Reshaping a minibinder against a cyanobacterial oxidoreductase

The target was an SDR family NAD(P)-dependent oxidoreductase from Cyanophyceae, possibly just one domain of the full protein. The starting design was a minibinder of 84 residues.

Target sequence: MKKVIVITGISRGLGRAMTDEFIRLGHTIIGCACSASAVEKLTNQYGNSHQFTCVNVADEKSVREWAAKTLGNYSTPDLLINNAAIINQPRSVWEVNSEEFSQLIDINIKGVANVMRHFLPLLETYDYLENS

Starting binder sequence: DFSLEEILRTILKAFKDYRKANGFPDVDLDPSSFSFPDFSDDPDFSKYSLFSADLSGPYIDEDGNFVEDDFDYFLLLIVIRDRR

A model of the two together, with the target as the first chain:
């Protein structure tokens, strides 16, 4: 059965591989990536039945706007995959400068919180109020 | 239909395909490789199935050598809408 799947970090790596596989199985993807050029390529490849948006998950306002757009265009998401992340090279904690560490927290922790804050209500509230 | 097992097998297939495409060694993973926080006792989360997966990190190759992480790290937080 066709499902609506939200995935963060779709431009490359595992996120892109998951996007490609779920689409191959007939699902609808609502995805985001930081790279406008990657978003454009995906949109050109897969067309308008999917939604690909340039969003930095660390930017709470951008995530809120992305969730609002999703609500207006698609049925309630069935699955949310928080995949967007960055990692540093392995090293001692005292060797990671403050700016690099802040970027890790912003994307890996705050980014997940932003996506959950704005998409979790869509999975629960709008299915029962808007689409049933 | 869109069971947790089906979702996990799809993610694992994507992960294996990604590794193969990038020349990384194959891995023997199945749905039991995922970590699952237990939120069954929490009324605020009982409507959701929340799962995490760590598909990254160092591994031991076939010769027993510790292989430093040449792979992208993936920490996934997966939320499935429960529609019983």
């Amino acid at each position: 059965m066709k499902k609506v799947i939200v995935i963060t970090g779709i431009s490359r790596g595992l996120g892109r591989a998951m996007t490609d596989e779920f689409i191959r199985l007939g699902h609808t993807i609502i995805g985001c990536a930081c790279s406008a050029s990657a978003v454009e390529k995906l949109t050109n490849q897969y067309g308008n039945s999917h939604q690909f948006t340039c969003v930095n998950v660390a930017d709470e306002k951008s995530v809120r706007e992305w969730a609002a757009k999703t609500l207006g265009n698609y049925s309630t998401p069935d699955l949310l995959i928080n995949n967007a992340a960055i990692i540093n090279q392995p090293r001692s904690v005292w060797e990671v400068n403050s700016e690099e560490f802040s970027q890790l927290i912003d994307i890996n922790i705050k980014g997940v919180a932003n996506v959950m804050r704005h998409f979790l209500p869509l999975l629960e509230t709008y299915d029962y109020l808007e689409n049933s | 239909d869109f069971s947790l097992e089906e979702i996990l097998r799809t993610i694992l297939k994507a992960f294996k395909d990604y590794r193969k495409a990038n020349g990384f060694p194959d891995v023997d993973l199945d749905p039991s490789s995922f970590s699952f926080p237990d939120f069954s006792d929490d009324p605020d989360f009982s409507k959701y199935s929340l799962f995490s997966a760590d598909l990254s990190g160092p591994y031991i190759d076939e010769d027993g050598n510790f292989v430093e992480d040449d792979f992208d790290y993936f920490l996934l937080l997966i939320v499935i809408r429960d529609r019983r």

The binder sat on the target mainly through a helix and a strand. Its first helix lay against the target helix carrying Leu14, Ala17, Met18, Glu21 and Phe22. Its second strand paired, backbone to backbone, with the target strand from Asp78 to Asn82. Near the binder's N-terminus, Phe2 nestled among the target's Lys3, Ile5, Phe22, His27 and Leu79, while the binder's Lys47 and Tyr48 reached the target's Glu124.

Every structure and every verdict on binding here came from computation, not experiment. A script chose the swaps, all in the binder, and each design was built on the best design so far and compared with it.

The first design combined F15V and Y18Q in the first helix and was predicted to be deleterious. Val15 still met the target's Leu14, as Phe15 had. Gln18 kept the old tyrosine's contact with the target's Gly13 and added a hydrogen bond to the backbone of Leu14. However, the binder's Leu76 lost touch with the target's Met18. Removing two aromatic rings may have cost more packing than the new bond repaid, and neither swap was kept.

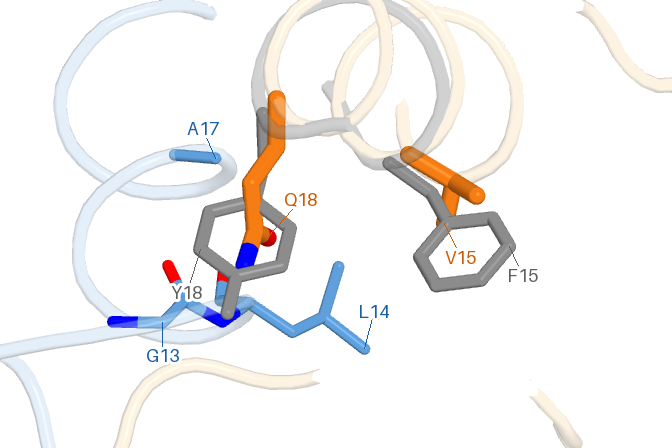
Y18Q and F15V beside the target's Gly13, Leu14 and Ala17, with old side chains in gray, new ones in orange and target residues in blue. These views use one predicted model apiece and draw its polar contacts as dashes; the text counts only contacts that most of the models share.

Pairing A14K in the helix with K47R in a loop was also predicted to be deleterious. The binder's Ala14 had rested against the target's Ala17 and Met18. Lysine gave up Met18 and formed a salt bridge with the target's Glu21, while the binder's Thr10 and Lys13 lost their hold on that glutamate. In effect, the new salt bridge replaced an existing one. Arg47, although still positive, did not preserve the loop's salt bridge to the target's Glu124.

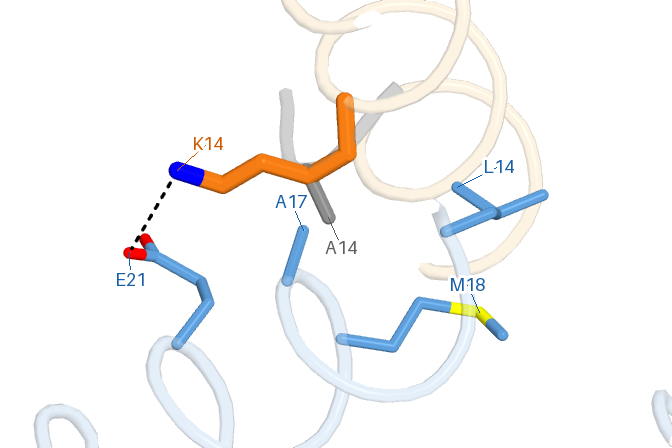
A14K among the target's Leu14, Ala17, Met18 and Glu21.

A14F with Y18F was predicted to be strongly deleterious. The binder could no longer be placed reliably on the target, so there were no new contacts to read. Tyr18 had lost only a hydroxyl group, whereas Ala14 had gained a whole ring where the helices met. That made crowding at position 14 the likelier cause, though this design could not separate the swaps.

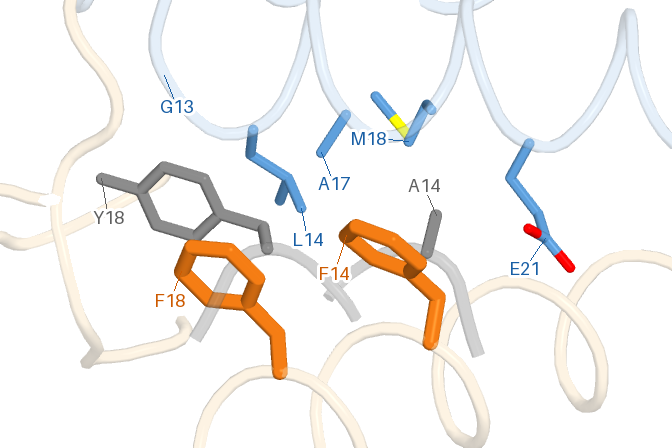
A14F and Y18F with the target's Gly13, Leu14, Ala17, Met18 and Glu21.

Next came Y18P and F71Y, a pair predicted to be strongly deleterious. Again no dependable binding arrangement emerged. The binder's Tyr18 had lain against the target's Gly13, while Phe71, in a loop, had only grazed the target's Ile87. Proline lacks the backbone NH that helices use for hydrogen bonding, so it may have distorted the helix, but it was never tried alone.

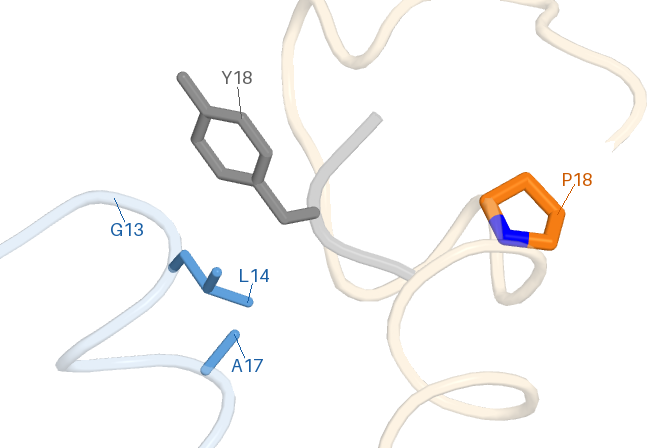
Y18P near the target's Gly13, Leu14 and Ala17, with the variant laid onto the earlier design's pose.

The prediction for A14L with L55Y was deleterious. Leucine at position 14 kept the target's Met18 but traded Ala17 for Glu21. The binder shifted, and its Thr10 and Lys13 again let go of Glu21, suggesting that a longer side chain here disturbed its neighbors even without a charge. In the first strand, Tyr55 lost the faint contact that Leu55 had made with the target's Leu14. The starting design remained the best design so far.

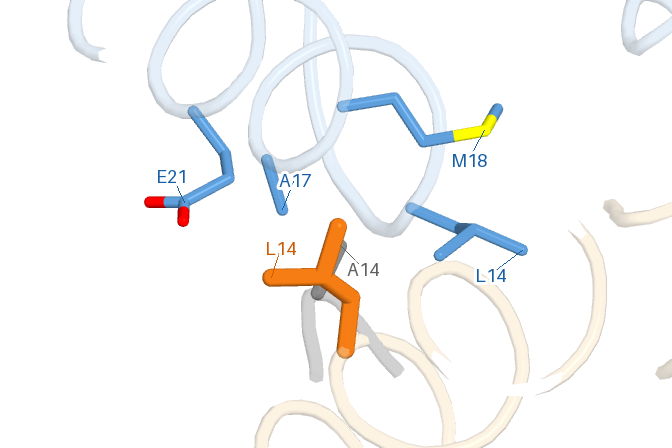
A14L alongside the target's Leu14, Ala17, Met18 and Glu21.

L77W, a single swap in the second strand, was predicted to be beneficial. Tryptophan preserved the backbone hydrogen bonds to the target's Asn82 and still leaned on that residue, but its hydrophobic partner changed from Met116 to Val112. The broad indole ring probably covered this nonpolar part of the target better than leucine had, without upsetting the strand pairing. This became the best design so far, and Trp77 was carried forward.

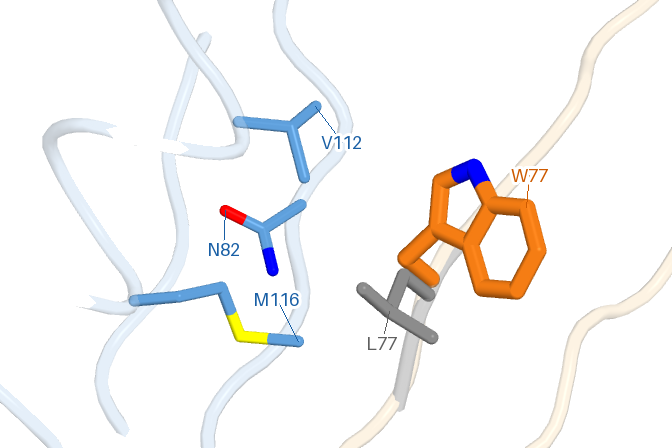
L77W with the target's Asn82, Val112 and Met116.

Combining A14G with Y48F was predicted to be deleterious. Glycine left only glancing contacts with the target's Leu14 and Ala17, and it also tends to destabilize helices. In the first strand, Tyr48 had lain against the target's Leu120, Leu123 and Glu124, hydrogen bonding to Glu124 and the backbone of Leu120. Phenylalanine lost those bonds and touched only Leu120. Thinner packing at either site could have explained the result.

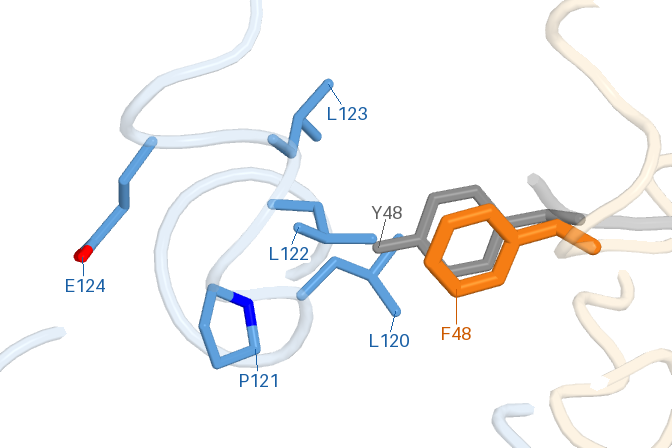
Y48F beside the target's Leu120, Pro121, Leu122, Leu123 and Glu124.

On its own, A14F was predicted to be strongly deleterious. Replacing the methyl group that faced the target's Ala17 and Met18 with a ring was enough to leave the binder without a credible placement, so this swap could account for the earlier result with Y18F. Together with the lysine, leucine and glycine designs, it suggested a shallow space that alanine filled well.

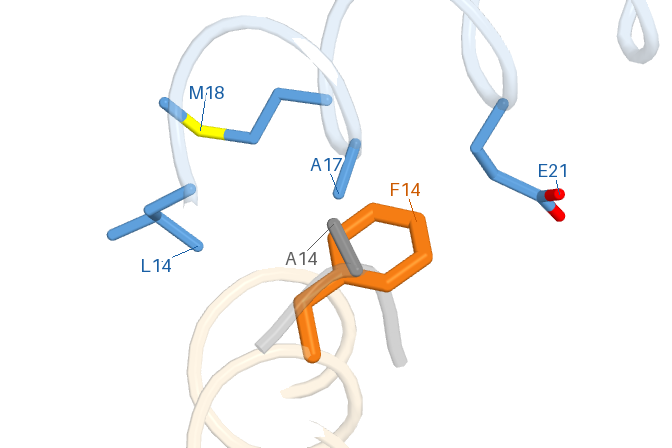
A14F among the target's Leu14, Ala17, Met18 and Glu21.

T10A and Y48M together were predicted to be neutral. In the helix, Ala10 kept the target's Phe22 but no longer reached Glu21 or Leu25. Met48 lost the tyrosine's hydrogen bonds, as phenylalanine had, yet stayed against the target's Leu120, Leu123 and Glu124. The binder's Arg83 also came near the target's similarly charged Lys3. Unless the swaps offset each other, packing at position 48 seemed to matter more than the hydroxyl. Neither was adopted.

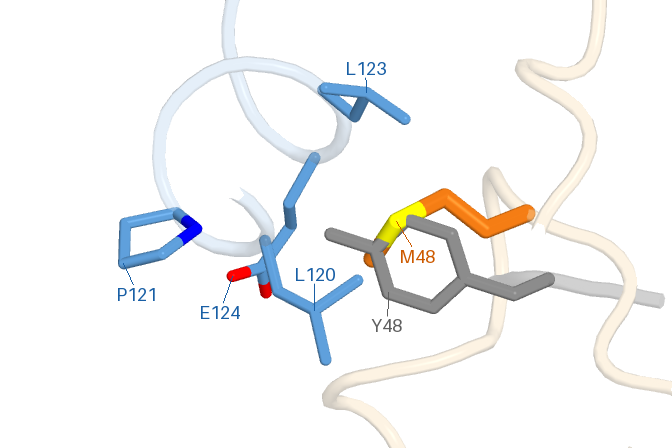
Y48M with the target's Leu120, Pro121, Leu123 and Glu124.

V79R, in the second strand, was predicted to be deleterious. Valine had sat against the target's Leu80, Met116 and Leu120. Arginine kept the backbone pairing with Leu80 and gained a salt bridge to the target's Glu124, but of that hydrophobic packing it retained only Leu120. The binder shifted and picked up some contacts elsewhere, while its Leu76 left the target's Met18 and its Trp77 lost a hydrogen bond to Asn82. A long, charged side chain apparently fitted this greasy spot poorly, even with a partner for its charge.

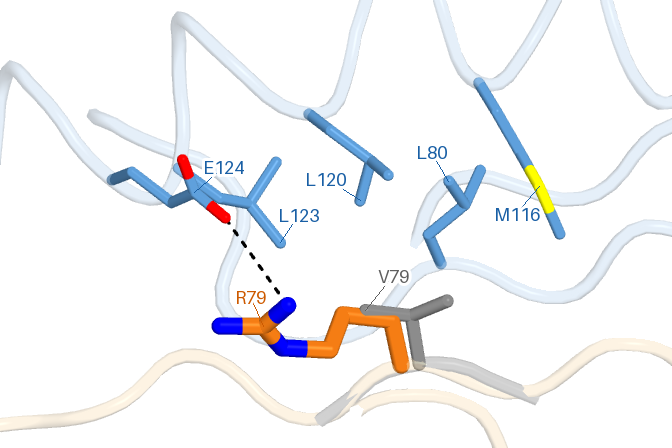
V79R near the target's Leu80, Met116, Leu120, Leu123 and Glu124.

A design carrying F2D and L76W was predicted to be strongly deleterious. Aspartate lost the entire cluster that Phe2 had occupied, including the target's Ile5, Phe22 and Leu79. In the second strand, Trp76 held the target's Leu14 but lost Met18 and Asn83. The binder moved, and its Phe74, Trp77 and Arg81 each gave up some contact. Both a charge at a hydrophobic site and a bulky ring in leucine's place were plausible causes.

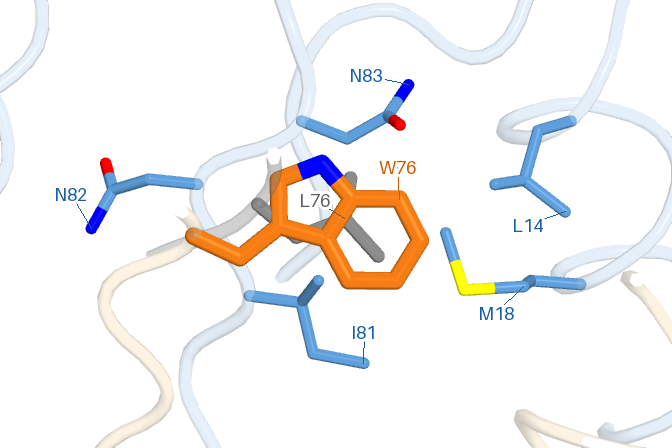
L76W with the target's Leu14, Met18, Ile81, Asn82 and Asn83.

Two second-strand swaps, V79A and R81K, were jointly predicted to be beneficial. Ala79 kept the backbone pairing and the contacts with the target's Leu80 and Met116, releasing Leu120. Lys81 preserved the pairing and salt bridge with the target's Asp78, gave up Pro77 and Leu123, and gained hydrogen bonds to Thr76. The binder's Phe45 now reached the target's Met116 and Leu122, and its Tyr48 bonded to the backbone of Pro77. The smaller side chains may have made room for these neighbors, though neither swap could be credited alone. Both entered the best design so far.

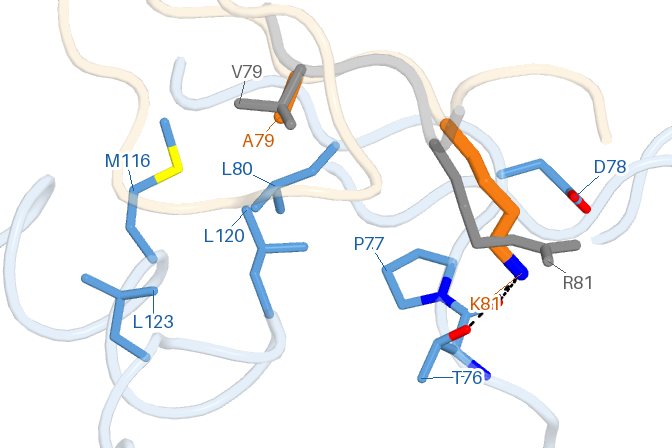
R81K and V79A with the target's Thr76, Pro77, Asp78, Leu80, Met116, Leu120 and Leu123.

I7V with D44P came out as neutral in the predictions. In the helix, the shorter Val7 still met the target's Leu79. In a loop, Asp44 had only brushed the target's Leu122 and Leu123, whereas proline rested on Tyr126. Meanwhile, the binder's Ala79 stopped packing against the target's Leu80. These small changes brought no net gain, and the pair was set aside.

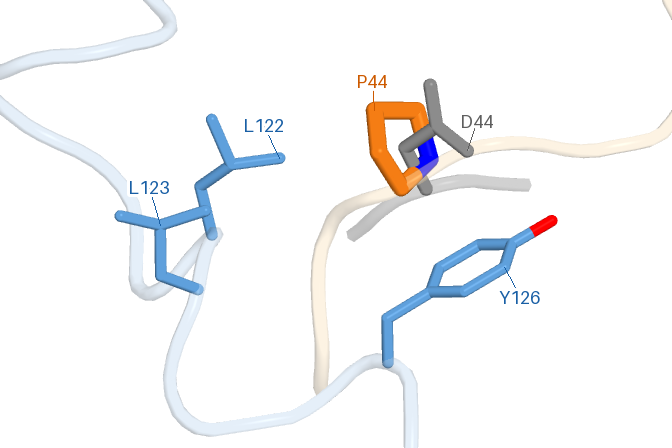
D44P near the target's Leu122, Leu123 and Tyr126.

D44P returned alongside L8K, and this combination was predicted to be beneficial. The contacts did not explain why. Neither leucine nor lysine at helix position 8 engaged the target consistently, and Pro44 merely skimmed the target's Leu122 and Leu123, as aspartate had. Lysine may have suited an exposed position, or proline may have stiffened the loop. Both swaps were carried into the new best design so far.

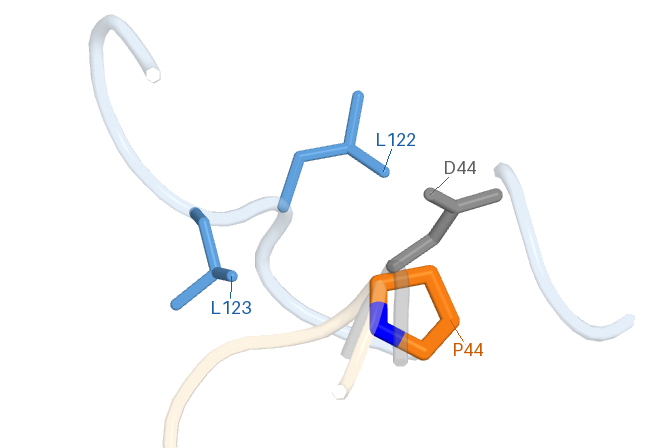
D44P beside the target's Leu122 and Leu123.

D1S together with I7V was predicted to be neutral. The binder's Asp1 had touched the target's Met1 and formed a salt bridge with Lys3, while serine made only slight contact with Lys3 and Asp78. Val7 again held the target's Leu79, and the binder's Phe2 gained a contact with Asp78. The pair was not kept.

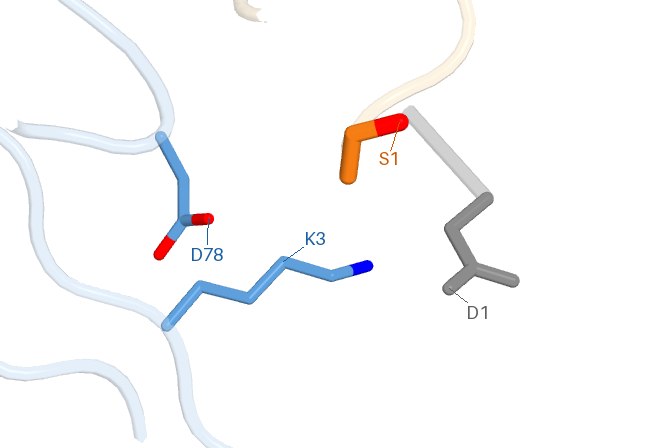
D1S near the target's Lys3 and Asp78, with the old binder laid onto the new pose.

Alone, D1S was likewise predicted to be neutral. Serine again lost the salt bridge and hardly met the target's Lys3. A charge pair at a chain end, probably mobile and surrounded by water, seemed to contribute little. This also implied that I7V had made little difference in the previous design. Asp1 stayed.

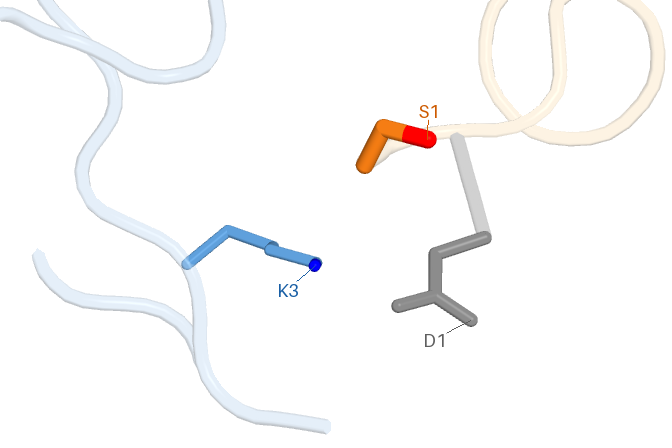
D1S next to the target's Lys3, with the old binder laid onto the new pose.

The best design overall carried L8K, D44P, L77W, V79A and R81K. It was predicted to be far better than the starting design, and its interface was modelled with confidence.

Final binder sequence: DFSLEEIKRTILKAFKDYRKANGFPDVDLDPSSFSFPDFSDDPPFSKYSLFSADLSGPYIDEDGNFVEDDFDYFLLWIAIKDRR

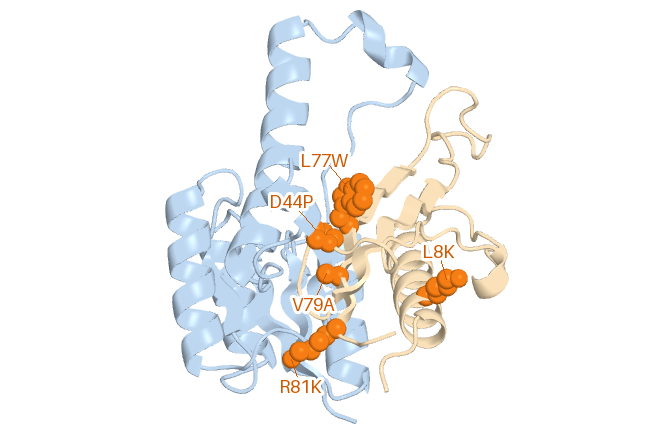
The whole final complex, with the target in pale blue, the binder in pale orange and side chains that differ from the start as orange spheres.

Against this target, the predictions favored a binder strand paired with the target's Asp78, Leu80 and Asn82. Along it, they favored tryptophan at binder position 77, reaching the target's Val112, and a small nonpolar residue at 79 together with lysine at 81, near the target's Thr76 and Asp78. The binder's Phe45 and Tyr48 covered the region around the target's Leu120 and Pro121. In the helix, alanine was preferred at position 14, facing the target's Ala17 and Met18, with Lys13 paired to the target's Glu21. Phe2, Phe15, Tyr18 and Leu76 looked worth keeping for their packing, although they were only changed in combination. Lys8 and Pro44 were favored as a pair, while positions 1 and 7 tolerated modest changes.

The predictions argued most clearly against a large ring at position 14 and arginine at 79, and more tentatively against glycine or proline in the helix and a charge in place of Phe2. New salt bridges were not favored where they came at the expense of close hydrophobic packing.